# Antibody Fv mutants against a bacterial eL8/eL30/eS12/Gadd45 domain protein

The target is a bacterial ribosomal protein eL8/eL30/eS12/Gadd45 domain-containing protein.

Target sequence: MSREQLRLLGLARRAGAVVVGTEAVRRSLRRGELGVVVLAGDCSRRVEEKVGRLARYRGVPTIVGPEAAELGRILGKGPVGSAGVKRGELARGILQSRSLDFSSTSVEER

Starting Fv, with the heavy and light chains each numbered sequentially: VH: QITLKESGPTLVKPTQTLTLTCTFSGFVMTLPGILISWIRQPPGKALEWLALINGDDKKFNNPSLKSRLTVTKDTSKNQVVLTMTNMDPVDTATYYCARLESNGSFGYWGQGTLVTVSS VL: DIQMTQSPSSLSTSVGDRVTITCRASQGIKNVLAWYQQKPGKAPKLLIYEASYLQSGVASRFSGSGSGTDFTFTISSLQPEDVATYFCQQAANKTVTFGQGTKLEIK

Every structure and binding effect here comes from computational prediction, and none has been measured.

## Heavy L31->N and heavy S102->L

Predicted affinity rises over the starting Fv. In CDR-H1, heavy L31 lies against target L39, E48 and V64, whereas asparagine keeps only V64. In CDR-H3, heavy S102 gives up a hydrogen bond to the target M1 backbone, and the leucine just grazes target M1, V64 and L100. These thinner contacts don't explain the gain, and neither mutation can be credited alone. Both carry forward, making this mutant the template.

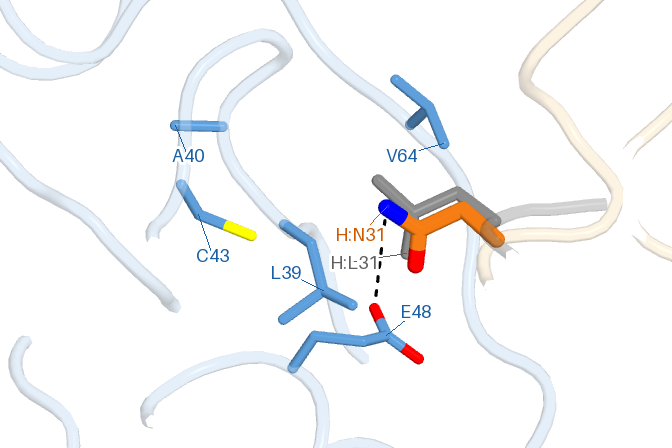
Heavy L31->N near target L39, E48 and V64, with the old side chain gray, the new one orange and target residues blue. Dashes in these pictures mark polar contacts in a single prediction; a bond that most other predictions lack is treated as absent in the text.

## Heavy G33->N and heavy Y108->H

This mutant is a poorer predicted binder than the template and is dropped. Heavy N33 rests against target V64, which the glycine hardly reaches, and light V96 picks up target F102. Heavy H108 preserves the tyrosine's hydrogen bond to target E67 but loses its packing there. The smaller ring may cover E67 less well, or CDR-H1 may need the backbone freedom of glycine.

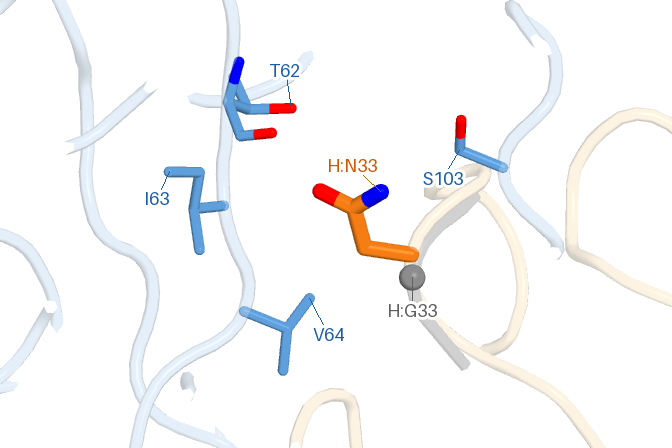
Heavy G33->N beside target T62, I63, V64 and S103.

## Heavy N61->E and light E50->N

Predicted affinity falls sharply, so the template stays. The mutant cannot be placed reliably on the target, leaving only the old contacts to reason from. Light E50 in CDR-L2 sits against target S2 and hydrogen-bonds to the R3 backbone, a bond that a shorter, neutral asparagine might not hold. Heavy N61 skims target E108 and R110, where a new negative charge could meet either repulsion or attraction.

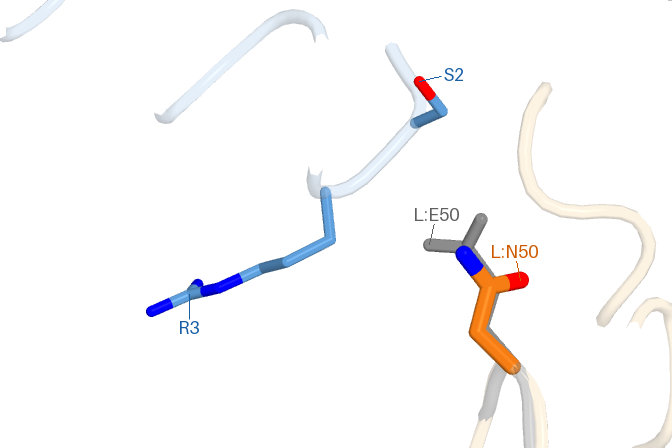
Light E50->N overlaid on the template's pose, beside target S2 and R3.

## Heavy I34->V and heavy L35->G

The pair is computed to be strongly unfavorable, with no dependable bound structure, and is set aside. In the template, these CDR-H1 neighbors cover hydrophobic side chains: heavy I34 meets target V64, and heavy L35 meets target F102. Valine trims one carbon and glycine removes the whole side chain, so lost nonpolar contact is a likely cause.

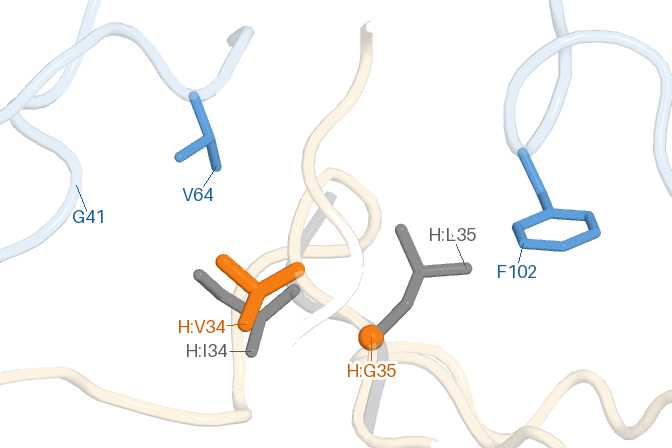
Heavy I34->V and L35->G laid onto the template's pose, with target G41, V64 and F102.

## Heavy N103->I and light K94->N

The result is a much poorer predicted binder with an uncertain binding mode, and neither mutation is kept. Heavy N103 in CDR-H3 only brushes target M1 and S2, while light K94 in CDR-L3 lies along target S104 and S106. Asparagine may be too short to follow that serine-rich loop, or the branched isoleucine may distort CDR-H3.

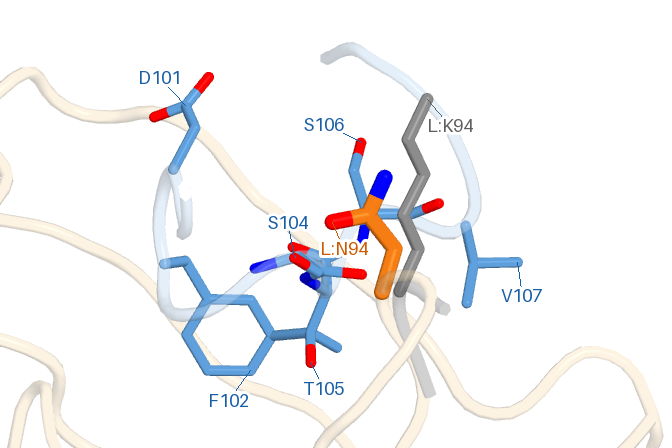
Light K94->N superimposed on the template's pose, near target F102, S104, T105 and S106.

## Light E50->R and light Y53->Q

Predicted affinity falls steeply and no convincing complex forms, so the template stands. Both original residues hold the target's N-terminus: light E50 engages S2 and the backbone of R3, and light Y53 leans on R3. The mutations put a positive charge near that target arginine and remove the aromatic face beside it, either of which could plausibly loosen the grip.

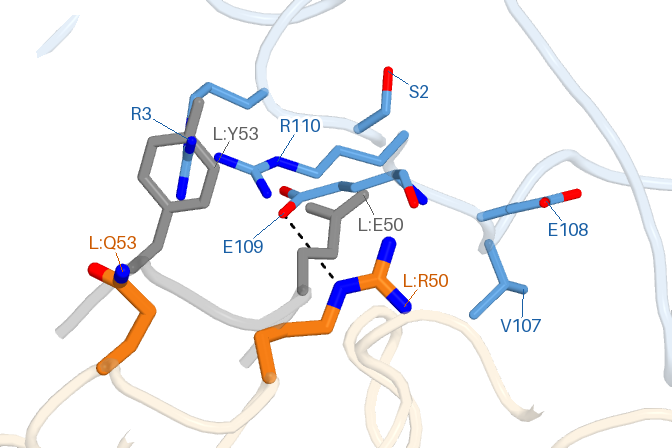
Light E50->R and Y53->Q, shown with target S2, R3 and V107 through R110.

## Light Y53->A and light K94->I

This combination is computed to be unfavorable and is not carried forward. Light A53 still touches target R3, and light S52 gains a hydrogen bond to it. Light I94 contacts target F102 in place of the lysine's S104 and S106, while heavy F60 reaches target V107. The added contacts don't account for a loss, though a methyl group presumably covers an arginine far less well than a tyrosine ring does.

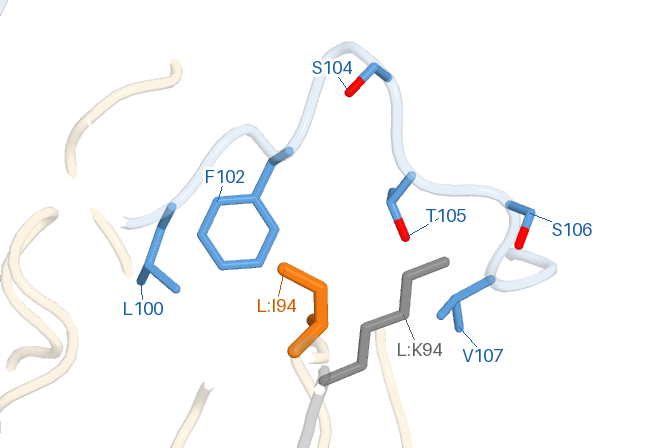
Light K94->I among target F102, S104, S106 and V107.

## Heavy L100->W and heavy L102->W

The double tryptophan mutant is a far poorer predicted binder, without a trustworthy placement, and both leucines stay. Heavy L100 sits against target F102, and heavy L102 lightly touches target M1, V64 and L100. Tryptophan is hydrophobic too, but two indole rings probably need more room than this part of CDR-H3 has.

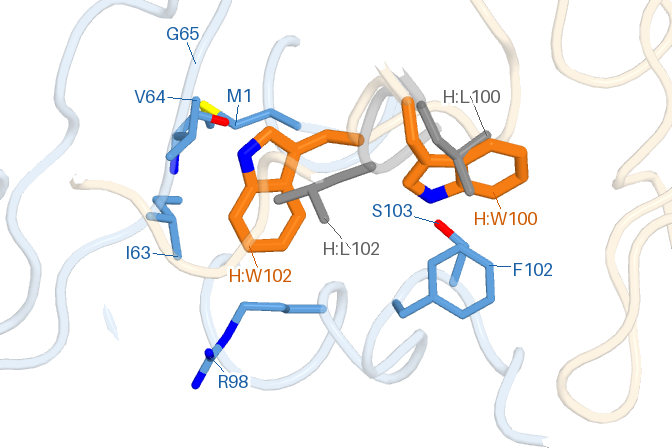
Heavy L100->W and L102->W modelled on the template's pose, near target M1, V64 and F102.

## Heavy F27->H and heavy Y108->N

Predicted affinity falls a long way, the bound geometry becomes unclear, and the template is retained. Heavy F27 only skirts target G41, D42 and C43, so its ring may matter more for supporting CDR-H1. Heavy Y108 both lies against target E67 and hydrogen-bonds to it, which asparagine may be too short to do. Both smaller replacements for this tyrosine appear in losing mutants, though each has a partner mutation.

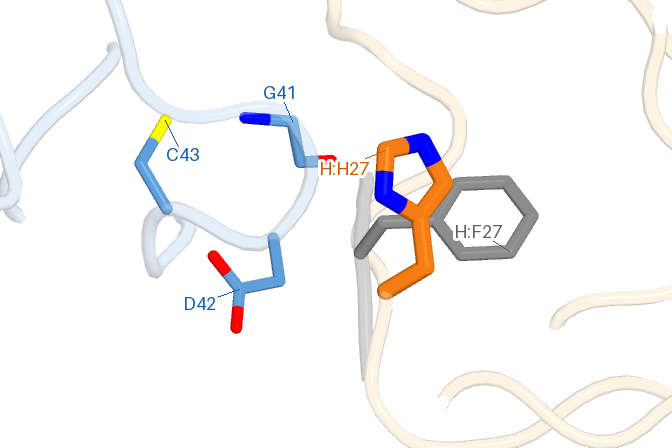
Heavy F27->H next to target G41, D42 and C43.

## Heavy D56->A and light N93->G

Together these are computed to be favorable, and the mutant becomes the template. Neither original residue has a persistent target contact. Heavy A56 now just reaches target T105, and light G93 grazes target D101 and F102.

The firmer gains lie elsewhere: heavy P32 meets target T105, heavy L35 meets target S103, and heavy N54 hydrogen-bonds to the target F102 backbone. Trimming these polar side chains may let the target loop settle closer.

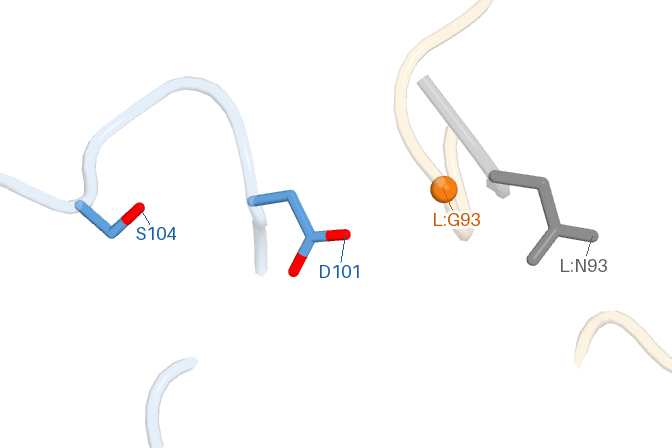
Light N93->G near target D101 and S104.

## Heavy T30->K and heavy I34->W

Against the new template, predicted affinity falls heavily, and the pair is discarded. Heavy T30 nestles against target E48 and hydrogen-bonds to it. Lysine loses those interactions and brings its positive charge close to target R45. Heavy W34 extends beyond target V64 to L39 and C43, while heavy L35 loses target S103. Charge repulsion and the missing bond are plausible causes, although the bulky tryptophan may also contribute.

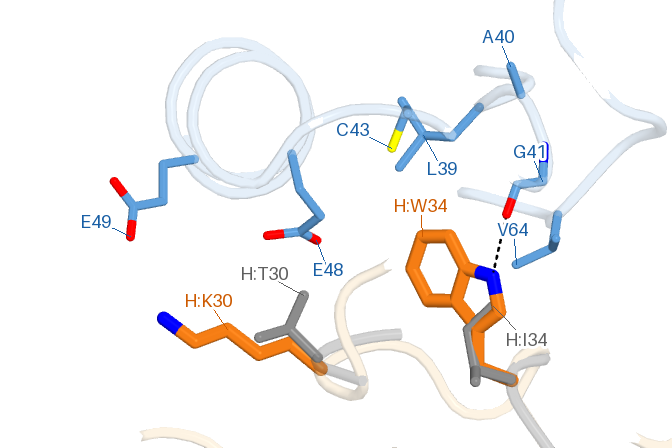
Heavy T30->K and I34->W with target L39, C43, E48 and V64.

## Heavy A56->L and light Y49->S

This is a poorer predicted binder, so the template is unchanged. Heavy L56 makes the same glancing contact with target T105 as alanine. In the light framework, S49 loses the tyrosine's faint touch on target R3, although light E50 now rests against R3 and light S52 hydrogen-bonds to it. Heavy L35 loses target S103. The larger leucine may nudge that loop, or the tyrosine may help support CDR-L2.

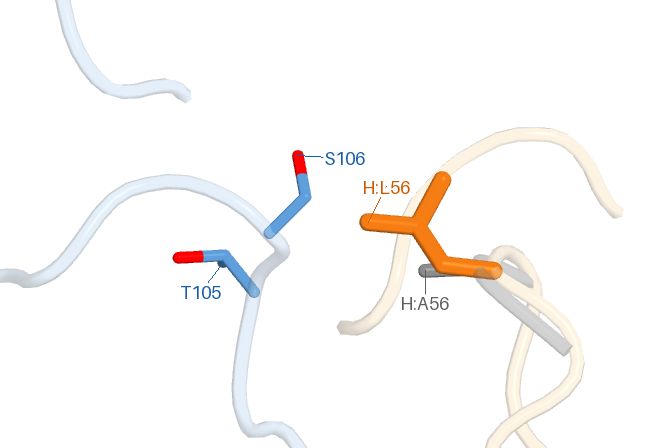
Heavy A56->L beside target T105 and S106.

## Heavy N31->L and heavy G33->A

The change is computed to be highly unfavorable and is not adopted. In this template, heavy N31 hydrogen-bonds to target T62 and contacts V64, whereas leucine merely sits against T62. Heavy A33 presses on target V64, which glycine only brushes. The lost hydrogen bond may matter. So may the glycine, since both mutants that put a side chain at heavy position 33 lose despite closer contact with target V64.

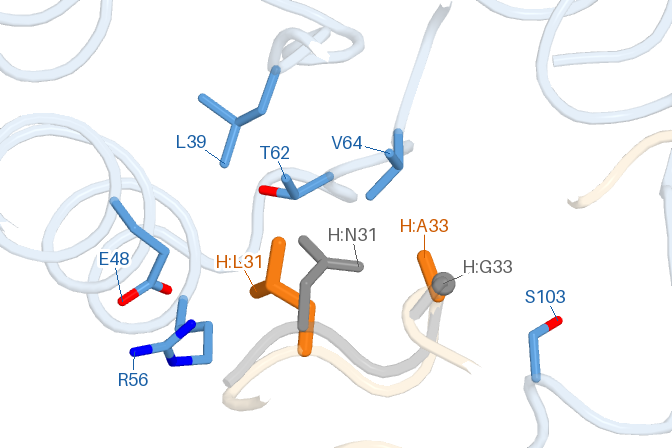
Heavy N31->L and G33->A near target T62, V64 and S103.

## Heavy V28->T and heavy L102->G

Predicted affinity rises, and both mutations join the template. Heavy T28 keeps valine's contacts with target R45 and E48, offering a similar shape with a hydroxyl that may better suit charged neighbors. Heavy G102 gives up the packing that leucine has by now made with target M1 and V64, and only skims target M1, S2 and L100.

CDR-H1 also changes partners. Heavy T30 shifts its packing from target E48 to R45, heavy N31 leaves target T62 and V64 for E48, and heavy P32 gains target R56. The hydrogen bond to target T62 therefore looks dispensable, but which mutation drives the gain is unresolved.

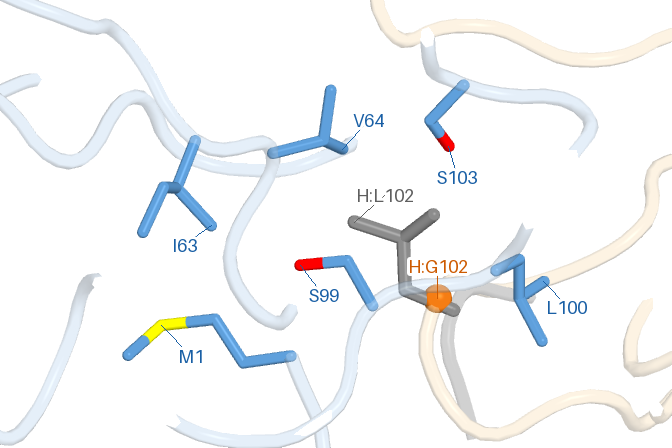
Heavy L102->G with target M1, V64 and L100.

## Heavy L35->G and light V32->N

This mutant is a much poorer predicted binder, and the template holds. Heavy G35 loses the leucine's contact with target F102. Light N32 forms a hydrogen bond to target R98, where valine only grazes target L100. CDR-H1 also slips: heavy N31 returns from target E48 to T62 and V64, heavy T30 loses target R45, and heavy P32 trades target R56 for S103. Both mutants carrying heavy L35->G lose badly, which suggests that the leucine matters, although it is never changed alone.

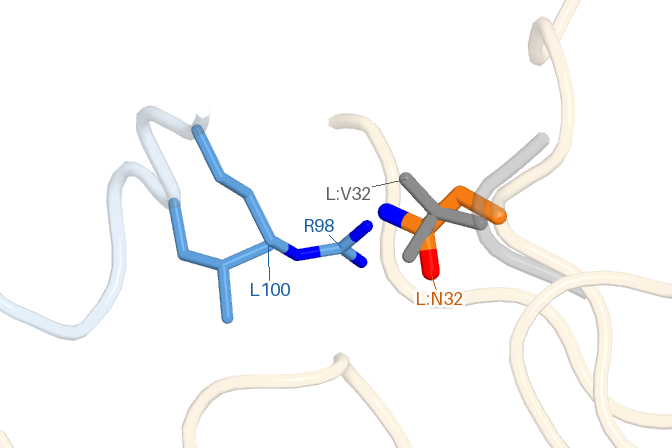
Light V32->N beside target R98 and L100.

## What the predictions favor

The best design carries heavy V28->T, L31->N, D56->A and S102->G, plus light N93->G. It is a far better predicted binder than the starting Fv, with a confidently modelled interface.

Its sequence: VH: QITLKESGPTLVKPTQTLTLTCTFSGFTMTNPGILISWIRQPPGKALEWLALINGADKKFNNPSLKSRLTVTKDTSKNQVVLTMTNMDPVDTATYYCARLEGNGSFGYWGQGTLVTVSS VL: DIQMTQSPSSLSTSVGDRVTITCRASQGIKNVLAWYQQKPGKAPKLLIYEASYLQSGVASRFSGSGSGTDFTFTISSLQPEDVATYFCQQAAGKTVTFGQGTKLEIK

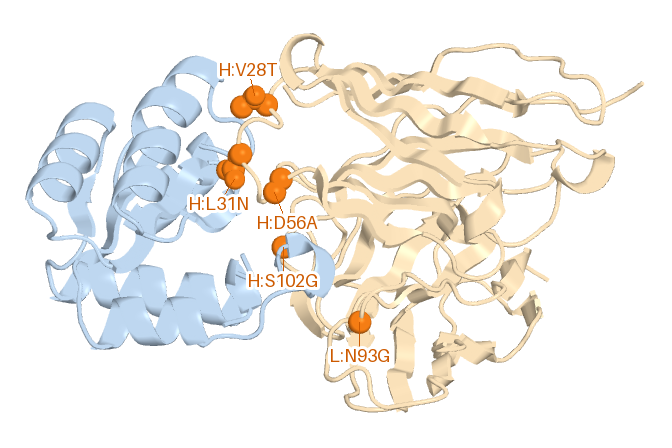
The final complex, with the target pale blue, the binder pale orange and side chains that differ from the start as orange spheres.

Because the mutations come in pairs, preferences at single positions are inferences. The predictions favor a hydrophobic cradle for target F102, made of heavy L35, L52, F60 and L100 with light V96, while heavy N54 bonds to its backbone. Nearby, target V64 suits a medium aliphatic side chain such as heavy I34.

The charged patches favor polar or aromatic partners. Neutral heavy T28, T30 and N31 face target R45 and E48, backed by framework hydrogen bonds from heavy T75 and N78 to R45. Heavy Y108 bonds to target E67, and acidic light E50 with aromatic light Y53 holds target S2 and R3.

Small residues are favored at heavy 33, 56 and 102 and at light 93. The predictions argue against stripping the side chain from heavy 35, crowding heavy 34 or CDR-H3 with tryptophan, shrinking the interface tyrosines, and placing positive charge beside target R3 or R45.